# Substitutions in a minibinder against a Streptomyces HIT family protein

Target, a HIT family protein from Streptomyces: MVRSWPDSLAIAPLTAVTAGHTLVIPRIHVADVGVDPAVSAATMRRAAELASEIGSCNIITSRGELATQSVFHLHLHVLPRRPQDGLALPWSSGSGEWMLREKVAGASDIAMPAAFQVLPMG

Starting binder: QSLEELVERFVEEARQGGLTSEESQREAVKAIMNLASSKNEAVEVQGELFERLREILAEKEAAGELEGFSSEDLDNFFALAYRELLQ

Predicted complex (target, then binder):
């Protein structure tokens, strides 16, 4: 267990997506972020507390099978970010637009334009 | 068999020191998860089973039946259970 609060727990997943990947989970059962916004807000407060200790991170939660939710108890992924950590996001992995400006032979394998400082691509 | 019977077995093993290792705690959590899977028509049932487990353990704690367990021990057990559930 990573951390404990009166309303929530923070745990390390069995298989981390990025180094330091933490799951923040309410003690009260709700299936997802939309079921009880007060519970979701309390859970997000704890995730934000962890995020304040991390230089760069994403906080992600999913509601419903179309959003790839497979476990129906609310959990917030806190994902620390590092150069070349391999985590693709919808706006950085599938667009390609900002990456295309910087595609030059070998020396420009960095996937972001000089005018845009975005997360490294994985 | 039943969730109550699994909880009773888990508590008894813990009192005898059999669940002091992370490995033995994982095996107990796997037994609970297998029970949840065998009853699973909807994935939401897994969350409800863990909520019921929390209620049972809280009742046992209030009745003094968890002597030797701290609230930290219970939190560690649920942390392992959620880790197995959430992979």
């Amino acid at each position: 267990m990573v951390r404990s609060w009166p309303d929530s727990l923070a745990i390390a997943p069995l298989t981390a997506v990025t180094a330091g990947h933490t799951l923040v989970i309410p003690r009260i059962h709700v299936a997802d972020v939309g079921v009880d916004p007060a519970v979701s807000a309390a859970t997000m407060r704890r995730a934000a507390e962890l995020a304040s200790e991390i230089g760069s991170c994403n906080i992600i939660t999913s509601r419903g099978e179309l959003a790839t939710q497979s476990v129906f108890h609310l959990h917030l992924h806190v994902l620390p970010r590092r150069p070349q950590d391999g985590l693709a996001l919808p706006w950085s992995s599938g667009s390609g637009e900002w990456m295309l400006r910087e595609k030059v032979a070998g020396a420009s394998d960095i996937a972001m334009p000089a005018a845009f400082q975005v997360l490294p691509m994985g | 068999q039943s969730l109550e019977e699994l909880v009773e077995r888990f508590v008894e093993e813990a009192r005898q020191g059999g669940l002091t290792s992370e490995e033995s705690q994982r095996e107990a959590v796997k037994a609970i998860m297998n029970l949840a899977s065998s009853k699973n028509e909807a994935v939401e049932v897994q969350g409800e089973l863990f909520e019921r487990l929390r209620e049972i353990l809280a009742e046992k704690e209030a009745a003094g039946e968890l002597e030797g367990f701290s609230s930290e021990d219970l939190d560690n057990f649920f942390a392992l259970a959620y880790r197995e559930l959430l992979q």

Every structure and binding outcome described here is computed rather than measured.

## Variant 1: E48P/A79K

With E48P/A79K installed, the binder is predicted to be inferior to the starting design, which remains the current lead. Neither can be placed reliably on the target, so we have no contacts to compare. Proline removes a backbone hydrogen-bond donor from binder helix 3, while lysine adds length and charge to helix 4. Either could be responsible.

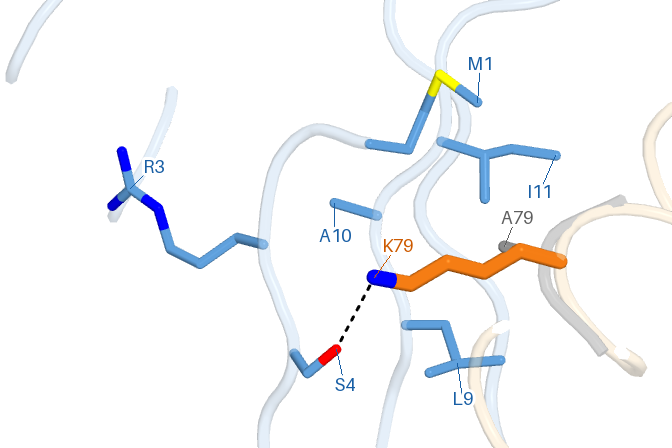
Binder substitution A79K, with the old side chain in gray, the new one in orange, and target residues including M1, L9 and I11 in blue. These views use one predicted model apiece and draw its polar contacts as dashes; the discussion ignores those that don't recur across predictions.

## Variant 2: A79G/L86T

According to the prediction, the A79G/L86T variant binds the target worse than the current lead. Its docking is also uncertain. Glycine and threonine are poorer helix formers than the alanine and leucine they replace, so binder helix 4 may be less stable.

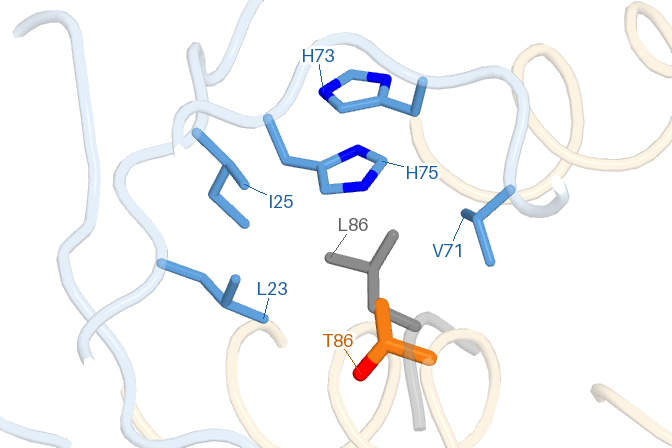
Binder substitution L86T with target L23, I25, V71, H73 and H75.

## Variant 3: A79D/Y82K

Relative to the current lead, A79D/Y82K is predicted to bind worse. A methyl group and an aromatic ring, one turn apart on binder helix 4, both become charged side chains. That patch would be costlier to bury, although without a dependable pose I can only suggest this as the cause.

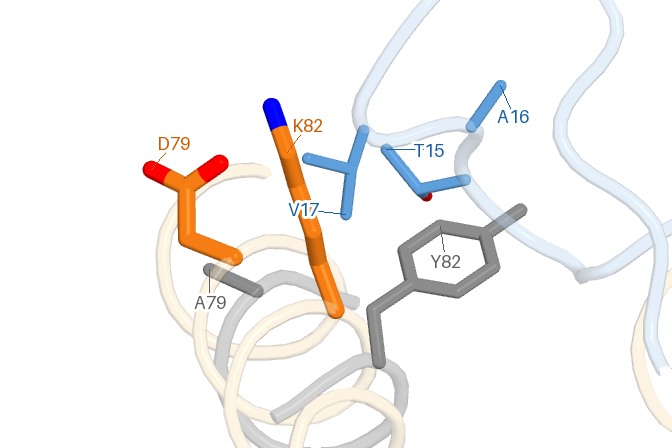
Binder substitutions A79D/Y82K with target T15, A16 and V17, the old binder superposed on the new pose.

## Variant 4: E48T/Y82R

Next is E48T/Y82R, and the result is a looser predicted binder than the current lead. Binder helix 3 loses an acid, and helix 4 again trades its tyrosine for a cation. The binding mode is unresolved, but the repeat hints that the ring is useful.

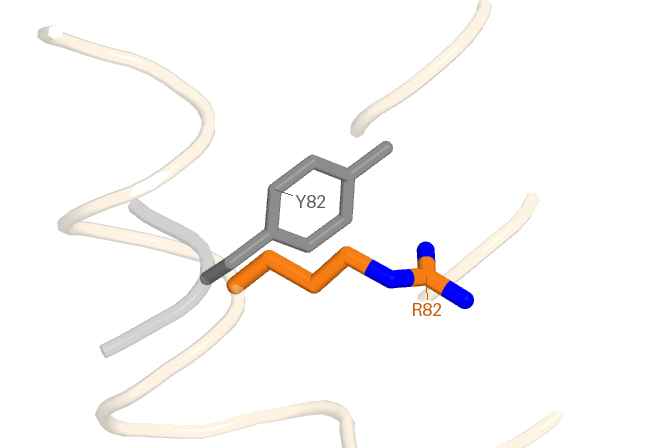
Binder substitution Y82R, the old binder superposed on the new pose, with no target residue near enough to draw.

## Variant 5: R54V/A79Q

For the R54V/A79Q variant, the predicted affinity declines. A short, branched valine replaces a long cation on binder helix 3, and the small alanine on helix 4 becomes a polar amide. There are no trustworthy contacts to tell us which matters more.

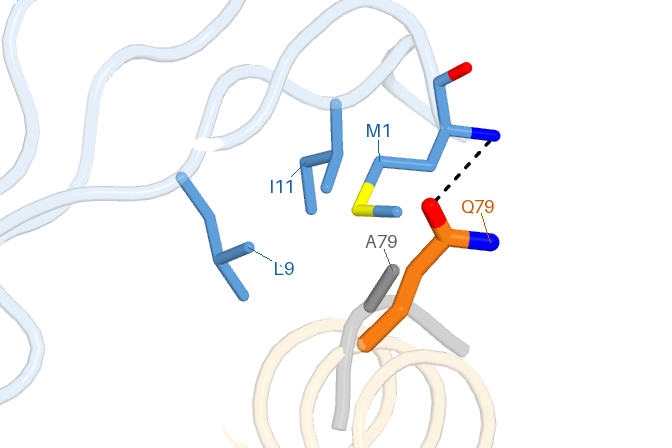
Binder substitution A79Q with target M1, L9 and I11.

## Variant 6: N76F/E84I

The complex with the binder bearing N76F/E84I is expected to be looser than with the current lead. Both substitutions turn polar positions on binder helix 4 hydrophobic, yet no definite pose emerges. Greasy side chains generally help only where they meet a complementary surface, and these may find none.

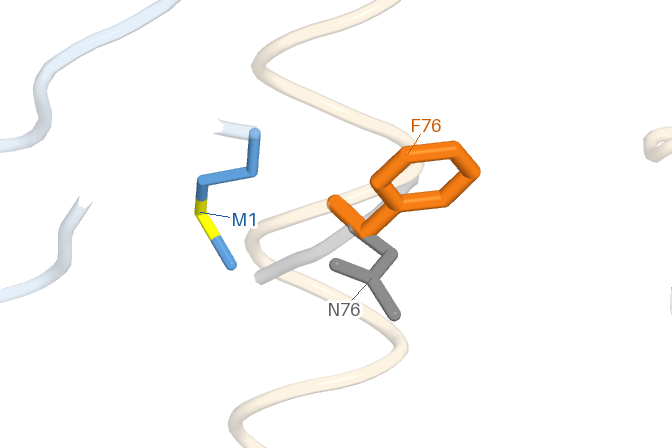
Binder substitution N76F with target M1.

## Variant 7: E51V/L86F

With E51V/L86F installed, the binder is expected to be about equivalent to the current lead, so neither substitution is kept. Binder helix 3 sheds a negative charge, and position 86 on helix 4 grows while staying hydrophobic. With the placement still uncertain, I cannot distinguish two harmless changes from two that cancel.

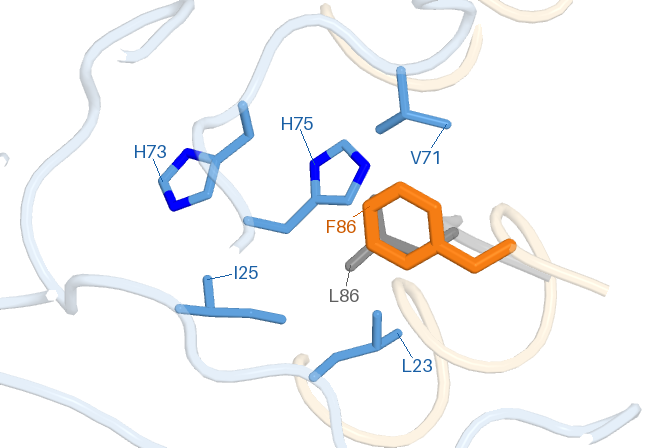
Binder substitution L86F with target L23, I25, V71, H73 and H75.

## Variant 8: E44W/N76I

The prediction has E44W/N76I binding the target worse than the current lead. A bulky indole replaces a carboxylate on binder helix 3, and position 76 on helix 4 again turns hydrophobic. The added nonpolar surface does not settle the docking, and the loss has no clear structural explanation.

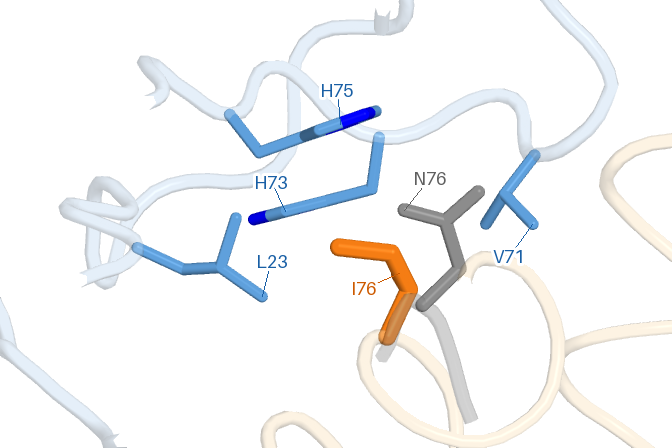
Binder substitution N76I with target L23, V71, H73 and H75, the old binder superposed on the new pose.

## Variant 9: G47I/L85G

Compared with the current lead, G47I/L85G is expected to bind worse. Binder helix 3 gains bulk where it had no side chain, while helix 4 loses a leucine to flexible glycine. Either could disturb the binder's own packing, though the modelled complex is too uncertain to show a cause.

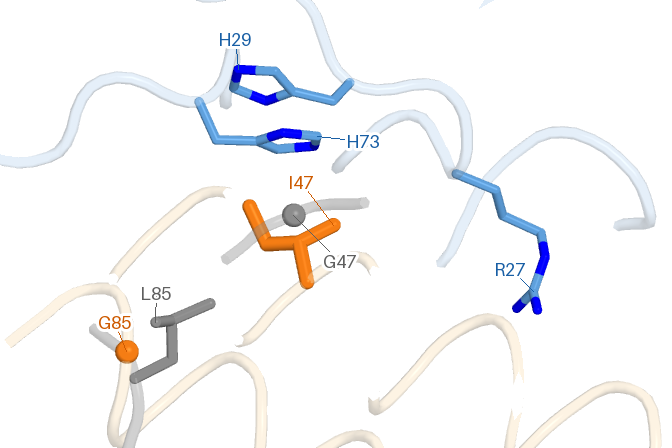
Binder substitutions G47I/L85G with target R27, H29 and H73, the old binder superposed on the new pose.

## Variant 10: E44S/D75A

Here the pair is E44S/D75A, which gives a looser computed binder than the current lead. Binder helices 3 and 4 each lose a carboxylate to a smaller side chain. Opportunities for hydrogen bonds or salt bridges may go with them, but neither model reliably identifies a partner.

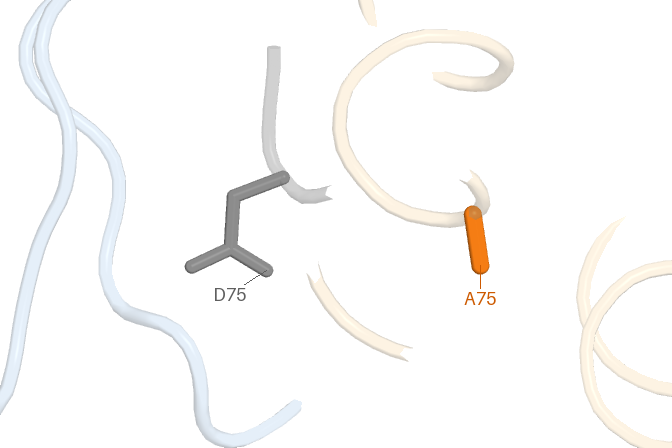
Binder substitution D75A, the old binder superposed on the new pose, with no target residue near enough to draw.

## Variant 11: Y82E/L86F

For Y82E/L86F, both on binder helix 4, the modelled affinity falls and the pose stays undefined. L86F made no net difference alongside E51V, so suspicion falls on Y82E. Variants with either charge at position 82 have now lost ground, which suggests that the missing ring is the problem.

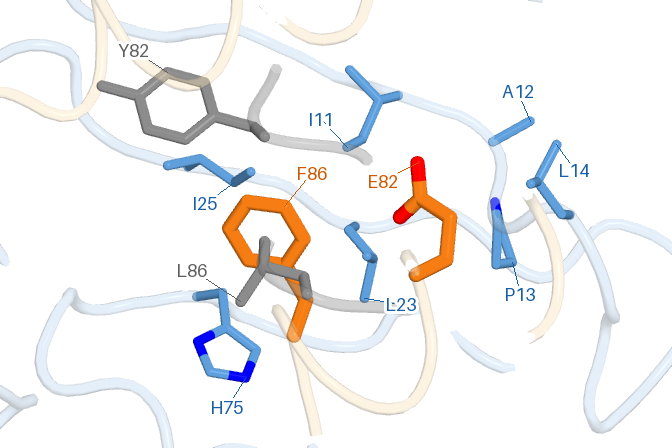
Binder substitutions Y82E/L86F with target residues including I11, L14, L23 and I25.

## Variant 12: D75E/Y82H

The target is predicted to form a looser complex with the D75E/Y82H binder than with the current lead. These are fairly conservative changes to binder helix 4, one keeping the charge and the other a ring. Exact length or shape may matter at one of the sites, though I have no firm contacts to check that against.

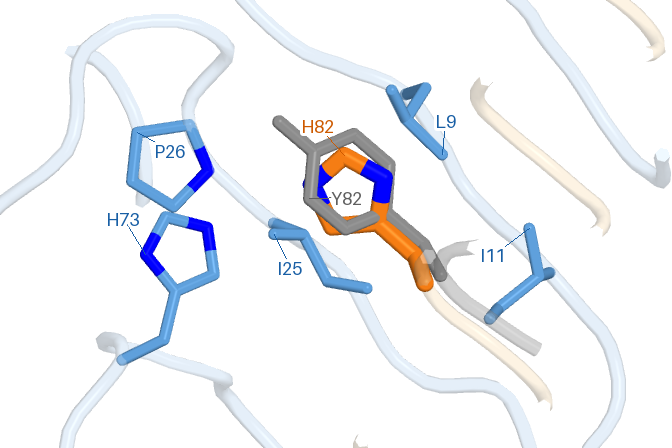
Binder substitution Y82H with target residues including I11, I25 and H73, the old binder superposed on the new pose.

## Variant 13: A79S/Y82N

Carrying A79S/Y82N, the binder is predicted to be inferior to the current lead, which is still the starting design. The same patch of binder helix 4 becomes more polar, this time without gaining a charge. The docking remains doubtful, but lost nonpolar surface is a plausible reason.

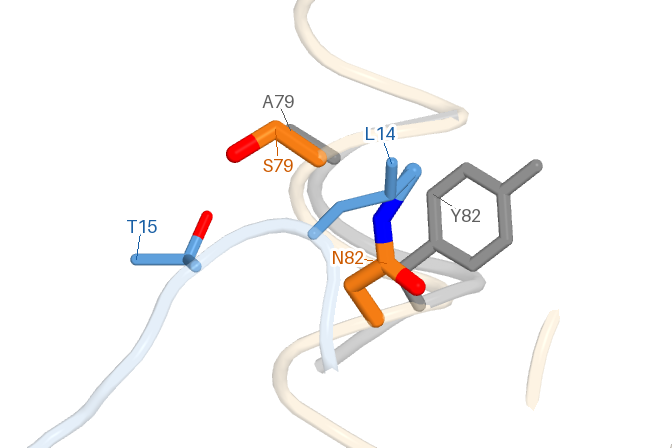
Binder substitutions A79S/Y82N with target L14 and T15, the old binder superposed on the new pose.

## Variant 14: E51A/R83Q

According to the prediction, E51A/R83Q binds the target better than the current lead and takes its place. For the first time the binder adopts a well-defined pose. On helix 3, A51 rests against target H29. On helix 4, Q83 hydrogen-bonds to the backbone of target A12 and lies against target L14.

Alanine may fit beside the histidine more easily than a long glutamate, and a neutral amide may suit the target loop better than arginine. The old residues have no reliable contacts for comparison, and the substitutions arrive together, so neither earns the credit alone. Both are carried forward.

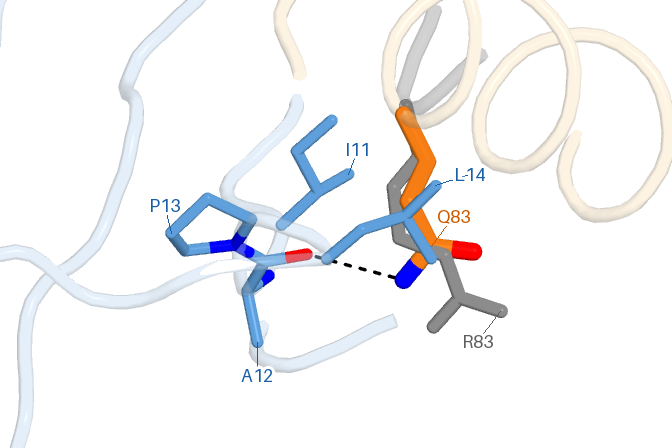
Binder substitution R83Q with target I11, A12, P13 and L14.

## Variant 15: Y82R/Q83H

Relative to the current lead, Y82R/Q83H is predicted to bind far worse, and it is not kept. In the lead, binder Y82 lies against target I25 and H73, while its helix 4 neighbour Q83 engages target A12 and L14. The variant loses that defined pose. Arginine is probably a poor substitute for a ring against isoleucine, and histidine may not reach the backbone as glutamine does.

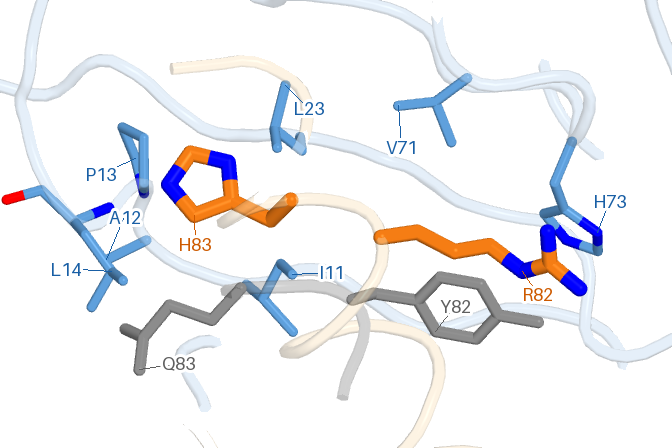
Binder substitutions Y82R/Q83H with target residues including A12, L14 and H73.

## Variant 16: D75E/Y82L

The pair under test is D75E/Y82L, and the resulting binder is predicted to be far looser than the current lead, which stands. On the lead's helix 4, D75 forms a salt bridge with target R27, hydrogen-bonds to target S4 and touches target M1 and L9. The variant can no longer be placed with confidence.

Glutamate keeps the charge, but its extra methylene could push the carboxylate out of register. Leucine keeps binder position 82 hydrophobic, but lacks the flat face that tyrosine offers to target I25 and H73. Either change, or both, could explain the drop.

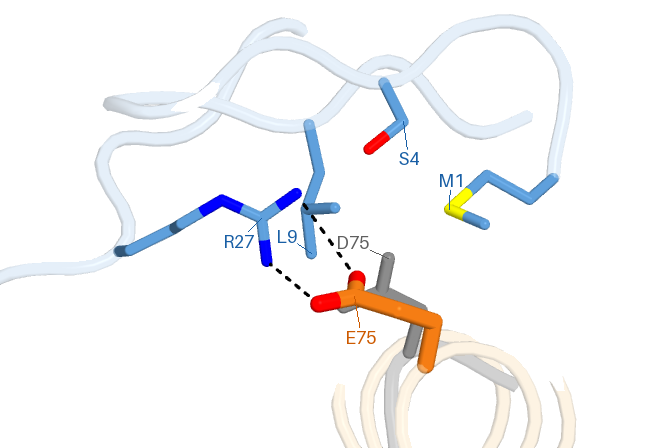
Binder substitution D75E with target M1, S4, L9 and R27.

## Variant 17: G47H/L86Q

The complex formed with G47H/L86Q is expected to be far looser than with the current lead, so the lead is unchanged. Before substitution, binder G47 on helix 3 only grazes target H29, and binder L86 on helix 4 nestles against target L23, V71 and H75. Afterwards there is no dependable pose. Glutamine would bring a polar amide to a largely nonpolar patch, and histidine may crowd the spot where glycine lets the helix approach.

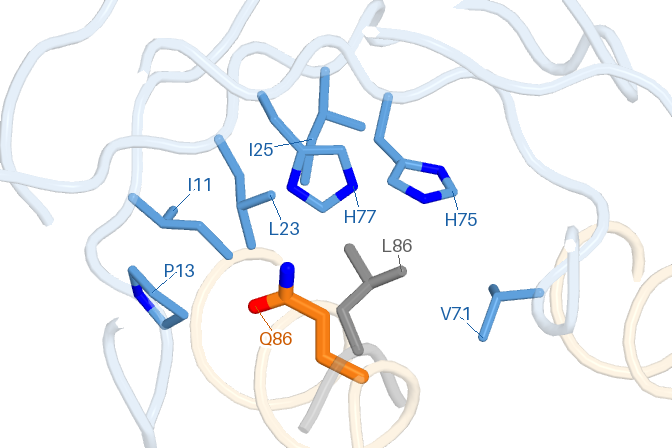
Binder substitution L86Q with target residues including L23, V71 and H75, the variant superposed on the earlier design's pose.

## Variant 18: Q46F/A62E

With Q46F/A62E installed, the binder is predicted to be far superior and becomes the current lead. Both positions lie on binder helix 3, and neither makes a persistent target contact before or after, so direct interactions do not explain the gain.

The interface shifts elsewhere. Binder N40 gains hydrogen bonds to the backbone of target S70 and F72 and also leans against F72. Meanwhile binder V43, A51 and R54 lose their packing against target F72, H29 and R27, respectively. The substitutions may alter how helix 3 sits within the binder and thus how it meets the target, but that is an inference, and their effects cannot be separated.

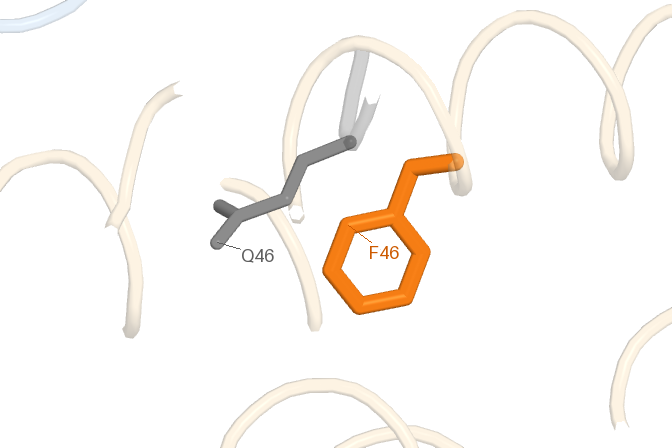
Binder substitution Q46F, the old binder superposed on the new pose, with no target residue near enough to draw.

## The design with Q46F/E51A/A62E/R83Q

The best design overall carries Q46F/E51A/A62E/R83Q. It has a confidently modelled interface and is predicted to bind far better than the start.

Its sequence: QSLEELVERFVEEARQGGLTSEESQREAVKAIMNLASSKNEAVEVFGELFARLREILAEKEEAGELEGFSSEDLDNFFALAYQELLQ

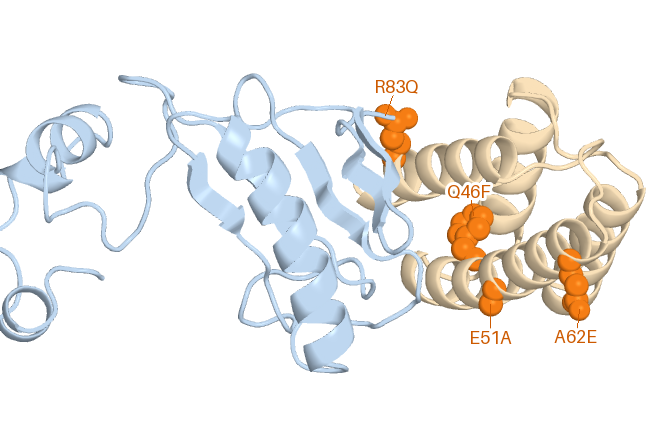
The whole final complex, with the target in pale blue, the binder in pale orange and the side chains that differ from the start as orange spheres.

## What the predictions favor against this target

The predictions favor a binder whose helix 4 lays large hydrophobic side chains across the target's strands and neighbouring loops. Binder F78 covers target L9, I25 and R27. Binder Y82 meets target I25 and H73, hydrogen-bonding to the latter, and binder L86 sits against target L23, V71 and H75. Every variant that replaces Y82 fares worse, although each carries a second substitution. Position 86 appears to need a nonpolar residue and may tolerate phenylalanine.

Around that core, the models favor polar groups with suitable reach. Binder D75 offers a short acid to target S4 and R27. Binder Q83 offers an amide to the backbone of target A12 and joins binder Q87 against target L14. From helix 3, N40 hydrogen-bonds to the backbone of target S70 and F72, E44 to target H29, and R54 to the backbone of target R27.

The favored binder keeps A51 with Q83, and F46 with E62, as pairs, even though only Q83 among them steadily touches the target in the final model. With the caution that all substitutions were tested two at a time, the predictions argue against replacing binder Y82, E44 or A79, lengthening or removing the D75 acid, making L86 polar, or adding bulk at G47 or N76.